A nanobody against a Fredinandcohnia sulfurtransferase

Our target is a sulfurtransferase from Fredinandcohnia sp. SECRCQ15, or possibly one domain of it. The site combines a largely polar loop, a short strand and a neighboring helical surface.

Here is the target sequence: MSNTVVLDIREYNIDVNHNESDLRIPFSYLKRFNQEIPNEKLHVIANDHLELNLGIRFLLSKGYHIASYQISNCPCRGKK

And here is the starting binder, a nanobody of 119 residues: QVQLQESGGGLVQSGGSLRLSCAASRNISDYFLMGWYRQAPGNQRELVASIFNSGSIDYVDSVKGRFTISRDIAENTVYLQMNSLNPEDTAVYYCKGAIKRLPIYRNYWGKGTQVTVSS

A model of the two together, with the target as the first chain:
Amino acid sequence: MSNTVVLDIREYNIDVNHNESDLRIPFSYLKRFNQEIPNEKLHVIANDHLELNLGIRFLLSKGYHIASYQISNCPCRGKK
Amino acid sequence: QVQLQESGGGLVQSGGSLRLSCAASRNISDYFLMGWYRQAPGNQRELVASIFNSGSIDYVDSVKGRFTISRDIAENTVYLQMNSLNPEDTAVYYCKGAIKRLPIYRNYWGKGTQVTVSS
């Protein structure tokens, strides 16, 4: 069964809706915590194109399969 | 290993009641947040009710007064009591558990249980 994990890499200072993803690891923590990422296809959420490109490049260097991605820069305040 | 297993769905007439159960394979006190979401065909999965480790509870407006979320820590189970059901409540209901170990946040989902409300 093919499964896609939604990985949110938006930086720690971005207030995000945690329900949008299966796993959140802010970009600056990817090097430290990439072993937490399941060996599955990934859908990557990033705040902007720079963050996305850097995040995808890192993830590919570690052998992850990037199935899709999106840019989400909505400041979703106060959602819990 | 299955982290969360839902049960209790089924077919019920409008005005009826159902109780959903979500059995966890780990101590439910480990979850920062547990909750119920639902998804009707062609729609996005939406929040129904959530319960935080603190005991705080949230409901979507459309179910307030009709649905009650609760938990039994000894049984590692979260419940959703659904009263006064109407056809708009028809959906697959999913249990969610969230673990927050900053900077990491991880969601676990059950496979879902179908609830069908006939008029």

Every structure and outcome we discuss reflects a computational prediction, with no laboratory measurement behind it. Numbering is sequential along each chain and follows no antibody scheme.

At the start, the binder's third variable loop, CDR3, makes most of the contacts. It pairs backbone to backbone with target Asp22 and Arg24 and rests against target Pro26, Tyr29 and Phe33. Binder Tyr37 and Lys96 add hydrogen bonds to target Asn19. A script picks the changes, and we compare each variant with the parent sequence, meaning the best design so far.

We begin with p.Phe52Tyr/p.Ile104Glu/p.Asn107Gly. Binder Phe52 grazes target Lys80, Ile104 lies against target Phe33 and Glu36, and Asn107 hydrogen-bonds to the target backbone at His18, Ser21 and Asp22. With these changes in place, the binder is predicted to underperform the parent sequence by a wide margin. No reliable pose emerges. A carboxylate beside target Glu36 and the loss of the asparagine side chain are both plausible causes.

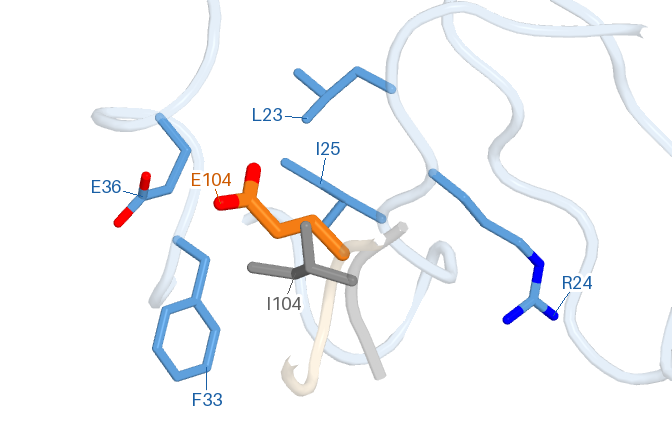
Here p.Ile104Glu appears near target Phe33 and Glu36, with the old side chain gray, the new one orange and target residues blue. These views use one predicted model apiece and draw its polar contacts as dashes; only those that persist from model to model count as bonds in the text.

Next comes p.Tyr105Pro. Binder Tyr105 touches target His18 and shares a backbone hydrogen bond with target Arg24. In predicted binding, the advantage goes heavily to the parent sequence. The variant cannot be placed with confidence. Proline lacks an amide hydrogen and constrains the backbone, so it probably disrupts pairing with the strand.

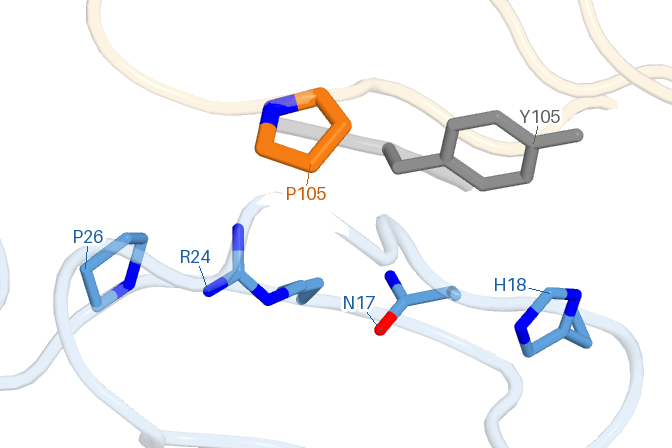
The change p.Tyr105Pro is shown beside target His18 and Arg24.

Now take p.Asn107His, replacing the binder residue that bonds to the backbone of target His18, Ser21 and Asp22. What this does, basically, is sharply reduce predicted binding. We have no dependable pose, but a histidine ring may be unable to reproduce the bonding geometry of the smaller amide.

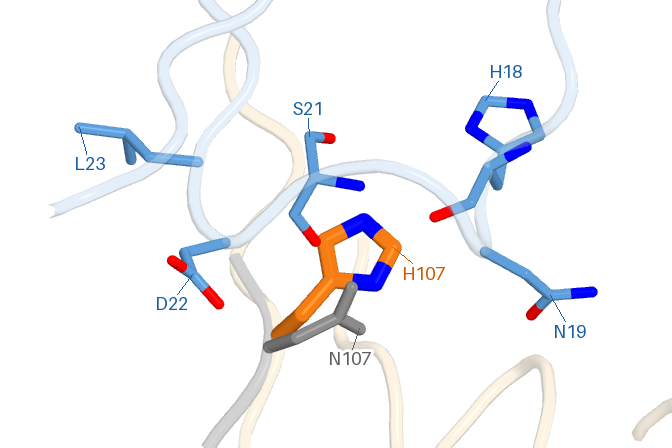
We see p.Asn107His among target His18, Ser21 and Asp22.

The variant p.Ile104Thr/p.Tyr105Ala/p.Asn107Gly alters the binder's contacts with target Phe33 and Glu36, with His18, and with the loop backbone, respectively. Grafting it onto the parent sequence loosens the modelled grip on the target. The pose is again uncertain. All three side chains shrink, which likely removes contact surface, though we cannot separate their effects.

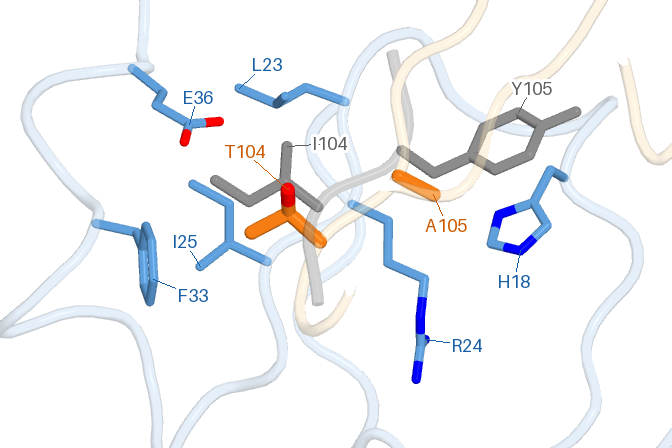
This view shows p.Ile104Thr/p.Tyr105Ala with target His18, Phe33 and Glu36.

In CDR2, p.Phe52Ile replaces the binder ring that brushes target Lys80. With isoleucine in place, the binder roughly matches the parent sequence in predicted binding, and the change is not kept. Ile52 makes no lasting target contact, suggesting that the ring contributes little in this pose.

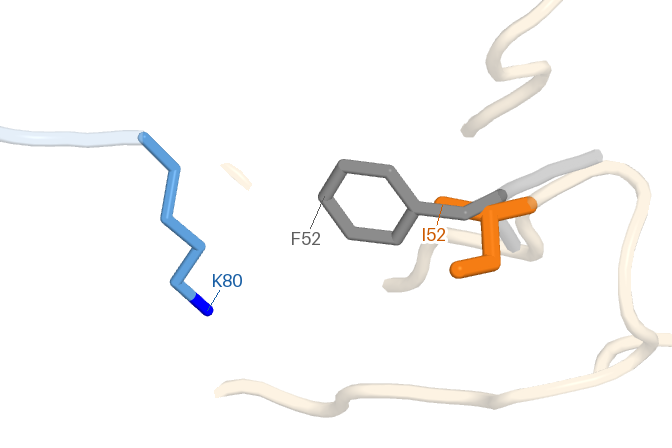
Target Lys80 is drawn with p.Phe52Ile.

Consider p.Pro103Ile/p.Arg106Ile. Binder Pro103 nestles among target Tyr12, Pro26, Tyr29 and Phe33, while Arg106 lies on target Leu23 and bonds to the backbone of target Glu36. The predicted advantage goes strongly to the parent sequence. There is no trustworthy pose, but isoleucine offers neither proline's rigidity nor arginine's side-chain hydrogen bonds, and either loss could matter.

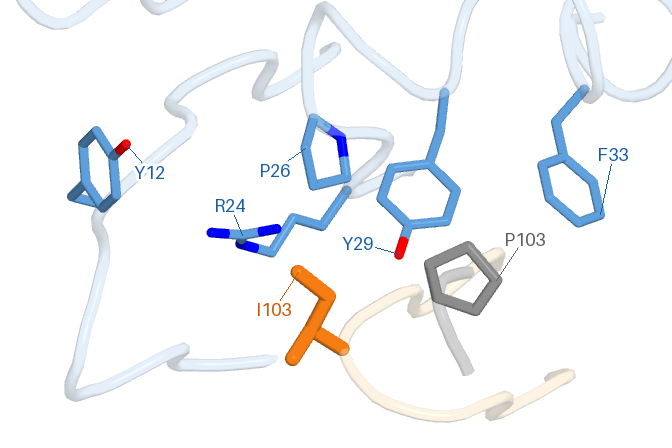
Here is p.Pro103Ile among target Tyr12, Pro26, Tyr29 and Phe33.

Then p.Tyr105His/p.Arg106Trp/p.Asn107His rewrites the binder stretch running along target Asp22, Leu23 and Arg24. Its basic effect is to cut predicted binding steeply. No convincing pose is found. The histidine at 107 is damaging alone and may be enough to explain this.

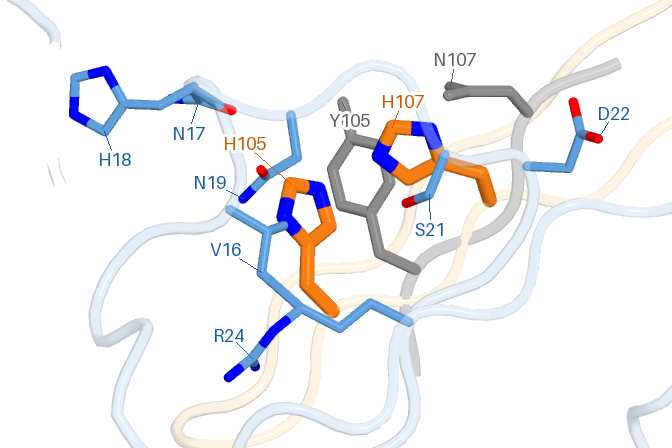
The changes p.Tyr105His/p.Asn107His appear with target His18, Ser21, Asp22 and Arg24.

Next, p.Phe32Tyr/p.Ala98Gln changes binder residues in CDR1 and CDR3, neither in regular contact with the target. Grafting the pair onto the parent sequence greatly improves its predicted grip, and both are carried forward. Gln98 hydrogen-bonds to the backbone of target Val16, and Tyr32 skims target Asn17. The pose shifts, bringing binder Leu33, Arg45 and Leu47 against target Asn17, Glu20 and His18, respectively. Binder Tyr37 and Lys96 release target Asn19, and Tyr105 leaves target His18. Glutamine's longer reach may anchor this arrangement, but neither change is tested alone.

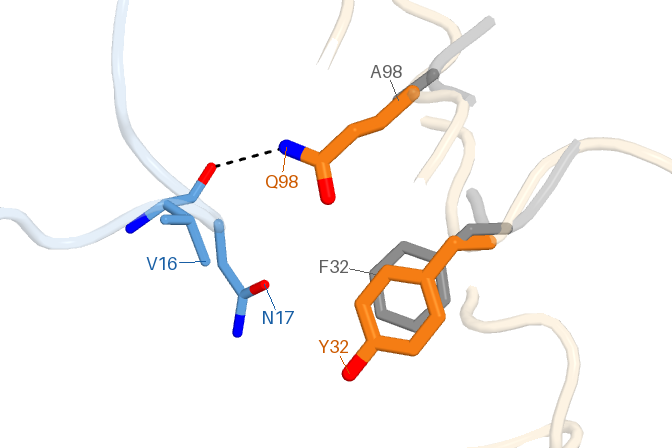
We see p.Phe32Tyr/p.Ala98Gln beside target Val16 and Asn17.

We turn to p.Tyr105Val. Binder Tyr105 now rests on target Val16 and Arg24, with its backbone still bonded to Arg24. With valine in place, the binder is predicted to outperform the parent sequence, so the change stays. Val105 keeps the Val16 contact and the backbone bond. Binder Lys100 gains a hydrogen bond to target Asn17, while Asn107 loses one to the backbone of target Asn19. Valine is beta-branched and favors an extended backbone, which probably suits strand pairing.

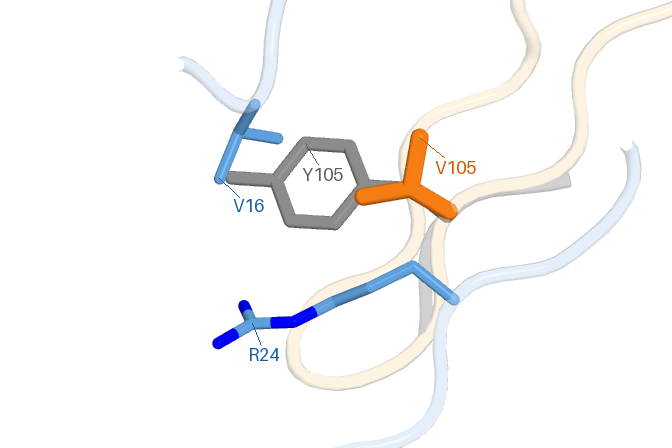
This view shows p.Tyr105Val with target Val16 and Arg24.

Now comes p.Ser50Arg/p.Asn107Ser. Binder Ser50 just reaches target His18, while Asn107 bonds to the backbone of target Ser21 and Asp22 and leans on Asp22. Predicted binding favors the parent sequence by far. Arg50 bonds to the backbone of target Asn17, but binder Lys100 loses its bond to that residue. Ser107 keeps both hydrogen bonds without the packing. Either the shorter serine or the bulky arginine could be responsible.

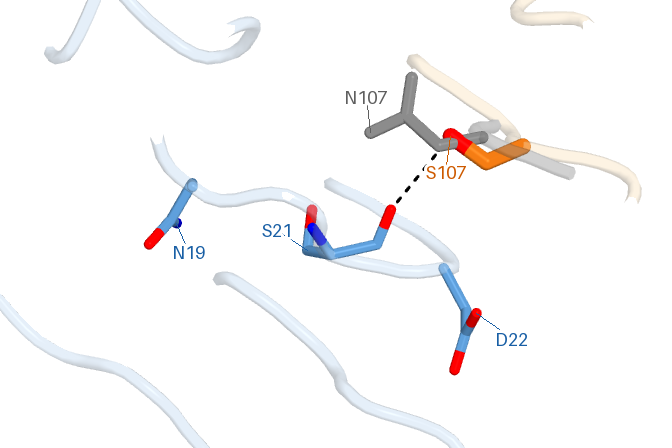
Target Asn19, Ser21 and Asp22 are drawn with p.Asn107Ser.

In p.Tyr32Trp/p.Leu33Phe/p.Pro103Ile, the outgoing Tyr32 grazes target Asn17, Leu33 presses against it, and Pro103 meets target Pro26, Tyr29 and Phe33. What the trio does is greatly reduce predicted binding. Binder Trp32 has no stable contact, while the other two positions keep their partners. Elsewhere, new contacts form with target Val16 and Asn17, but binder Lys100, Val105 and Asn107 each lose one. Larger side chains may distort the fit, though the contacts give no clear explanation.

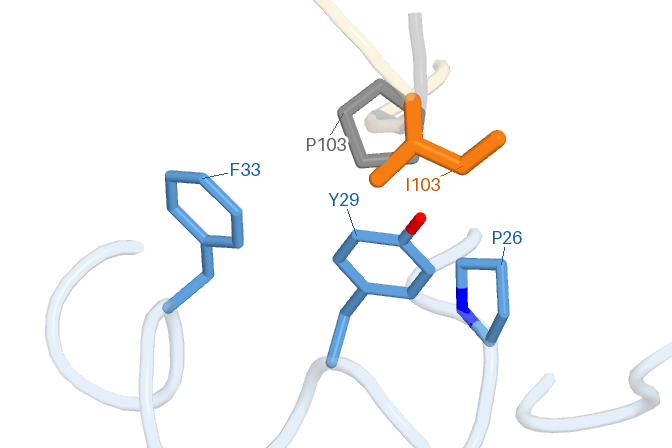
Here p.Pro103Ile sits by target Pro26, Tyr29 and Phe33.

Take p.Gln98Ala/p.Ile99Leu/p.Val105Phe. Binder Gln98 bonds to the backbone of target Val16 and Asn17, Ile99 has no consistent partner, and Val105 touches target Val16 and pairs with Arg24. Grafting these onto the parent sequence greatly loosens its computed grip. Ala98 and Leu99 make no lasting contact, and Phe105 lies on target His18 and Arg24. The pose shifts, detaching binder Leu33 and Leu47 and returning Lys96 to target Asn19. This resembles the starting interface, plausibly because alanine at 98 and an aromatic ring at 105 are back.

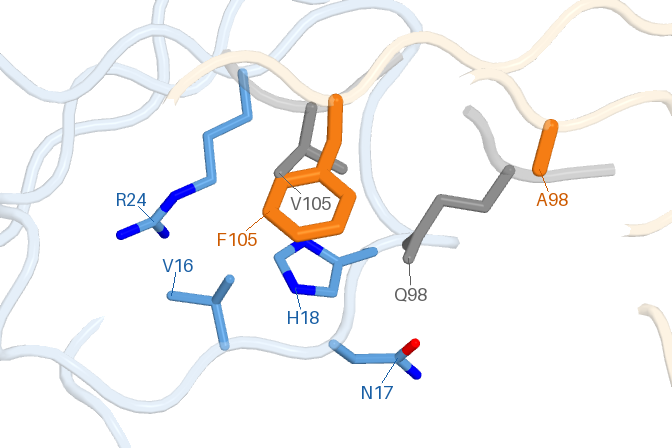
The changes p.Gln98Ala/p.Val105Phe appear with target Val16, Asn17, His18 and Arg24.

Next is p.Gly55Asp/p.Lys100Arg. Binder Gly55 has no regular target contact, and Lys100 bonds to target Asn17. With both changes in place, the binder is expected to roughly match the parent sequence, which we retain. Asp55 finds no partner and Arg100 keeps the bond, so either long, basic side chain seems to serve.

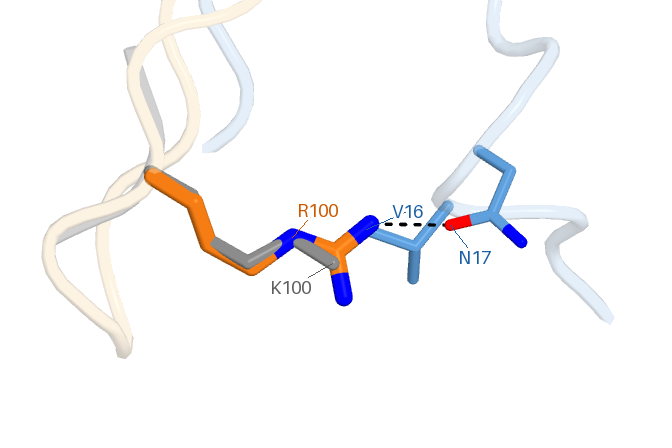
We see p.Lys100Arg near target Val16 and Asn17.

Now p.Leu33Phe comes alone, replacing the binder leucine that rests on target Asn17. The parent sequence has a large advantage in predicted binding. The new ring only brushes Asn17, and binder Leu47 loses contact with target His18. A broad, rigid ring apparently fits this loop less well than leucine does.

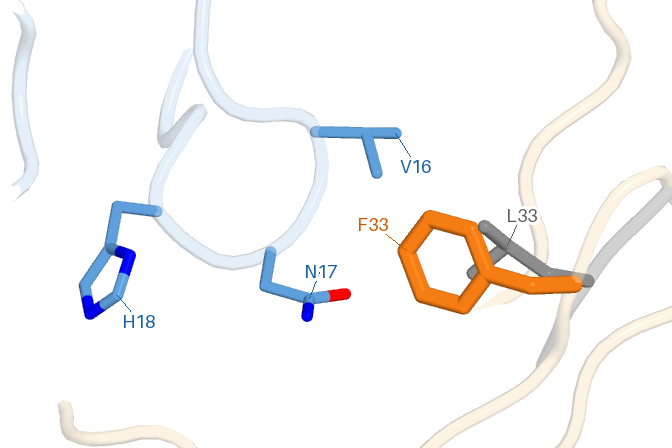
This view shows p.Leu33Phe with target Val16, Asn17 and His18.

With p.Ile104Phe, we change the binder residue lying against target Phe33 and Glu36. What this does, basically, is reduce modelled binding severely. Phe104 keeps both partners and adds target Ile25, and binder Lys96 gains a bond to the backbone of target Asn19. Those contacts do not explain the result, though the ring may be too bulky here.

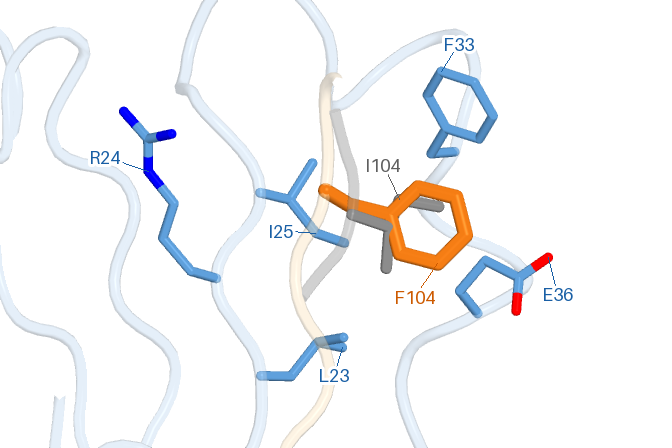
Target Ile25, Phe33 and Glu36 are drawn with p.Ile104Phe.

The variant p.Ser56Thr/p.Lys100Arg replaces a binder serine with no steady partner and the lysine bonded to target Asn17. Grafting it onto the parent sequence leaves the predicted grip about the same, and it is not kept. Thr56 stays unengaged, while Arg100 holds the bond and also touches target Val16. Binder Asn107 stops leaning on target Asp22, so small effects may cancel.

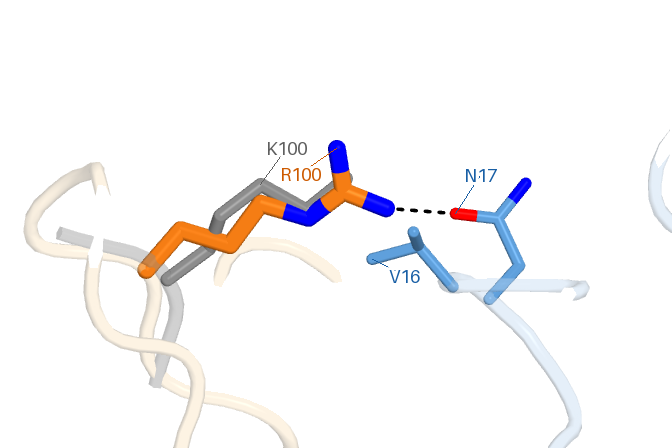
Here p.Lys100Arg lies beside target Val16 and Asn17.

Then we have p.Val105Ile, where the binder valine touches target Val16 and pairs with the backbone of Arg24. With isoleucine in place, predicted binding about matches the parent sequence, so valine stays. Ile105 keeps both interactions and adds packing against Arg24. Binder Asn107 trades its packing on target Asp22 for a bond to the backbone of target Asn19. The tie fits a preference for beta-branching, which both residues share.

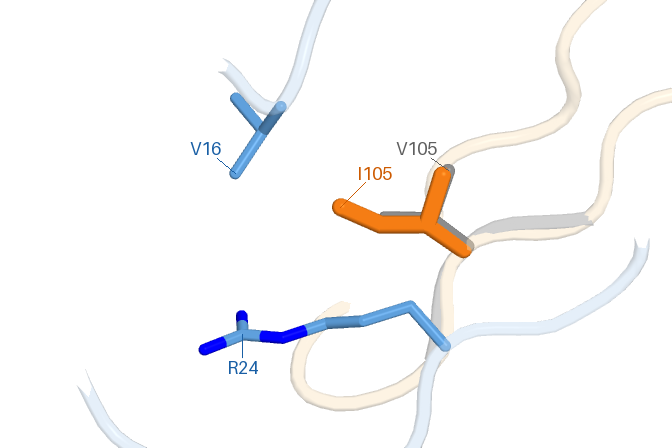
The change p.Val105Ile is shown with target Val16 and Arg24.

Consider p.Asp58Glu/p.Lys100Arg/p.Ile104Val. Binder Asp58 scarcely reaches target His18, Lys100 bonds to target Asn17, and Ile104 meets target Phe33 and Glu36. In predicted binding, the advantage goes to the variant, which becomes the parent sequence. Glu58, longer by one methylene, hydrogen-bonds to His18. Arg100 keeps its bond, and Val104 adds target Ile25 to the existing partners. Since arginine at 100 appears in two ties, the gain more likely comes from 58 or 104, but neither is isolated.

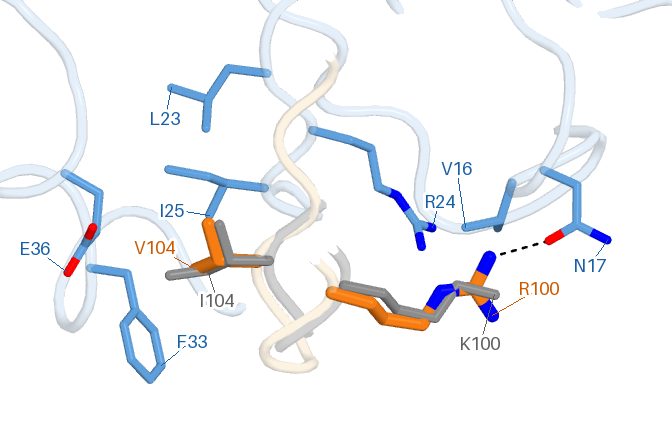
We see p.Lys100Arg/p.Ile104Val with target Asn17, Ile25, Phe33 and Glu36.

In p.Leu33Asn, a polar amide replaces the binder leucine resting on target Asn17. Its basic effect is a large drop in predicted binding. Asn33 makes no lasting contact, and binder Tyr37, Leu47 and Glu58 all lose hold of target His18. Leucine probably helps seat the loop so that its neighbors can reach that histidine.

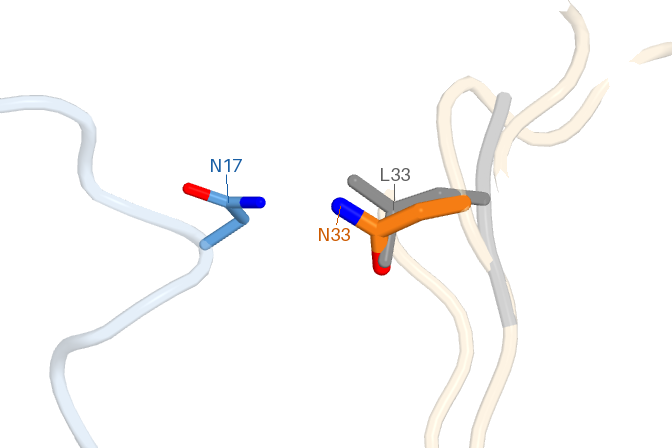
This view shows p.Leu33Asn beside target Asn17.

The best design overall therefore carries p.Phe32Tyr/p.Asp58Glu/p.Ala98Gln/p.Lys100Arg/p.Ile104Val/p.Tyr105Val. It is predicted to bind far better than the start, and its interface is modelled with confidence.

Here is its sequence: QVQLQESGGGLVQSGGSLRLSCAASRNISDYYLMGWYRQAPGNQRELVASIFNSGSIEYVDSVKGRFTISRDIAENTVYLQMNSLNPEDTAVYYCKGQIRRLPVVRNYWGKGTQVTVSS

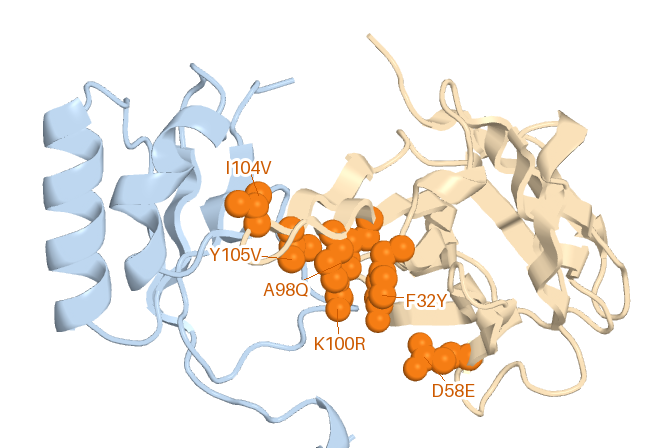
The whole final complex has the target in pale blue, the binder in pale orange and the side chains that differ from the start as orange spheres.

So what does this target want? Along its strand and helical surface, the predictions favor a CDR3 that pairs backbone to backbone using compact side chains, with valine or isoleucine at binder positions 104 and 105. Around them, binder Pro103 meets target Tyr29 and Phe33, Arg106 spans target Leu23 and the Glu36 backbone, and Asn107 holds target Ser21 and Asp22. The case for Pro103 and Arg106 is less direct, since neither is changed alone.

At the target loop from Val16 to His18, the predictions favor binder Leu33 and Leu47 for packing, surrounded by polar side chains long enough to make hydrogen bonds: Tyr37, Glu58, Lys96, Gln98, and lysine or arginine at 100. They disfavor phenylalanine or asparagine at binder position 33, phenylalanine at 104, proline and probably aromatic rings at 105, and histidine at 107. In these models, a side chain that fits seems to count for more than one that simply touches more of the target.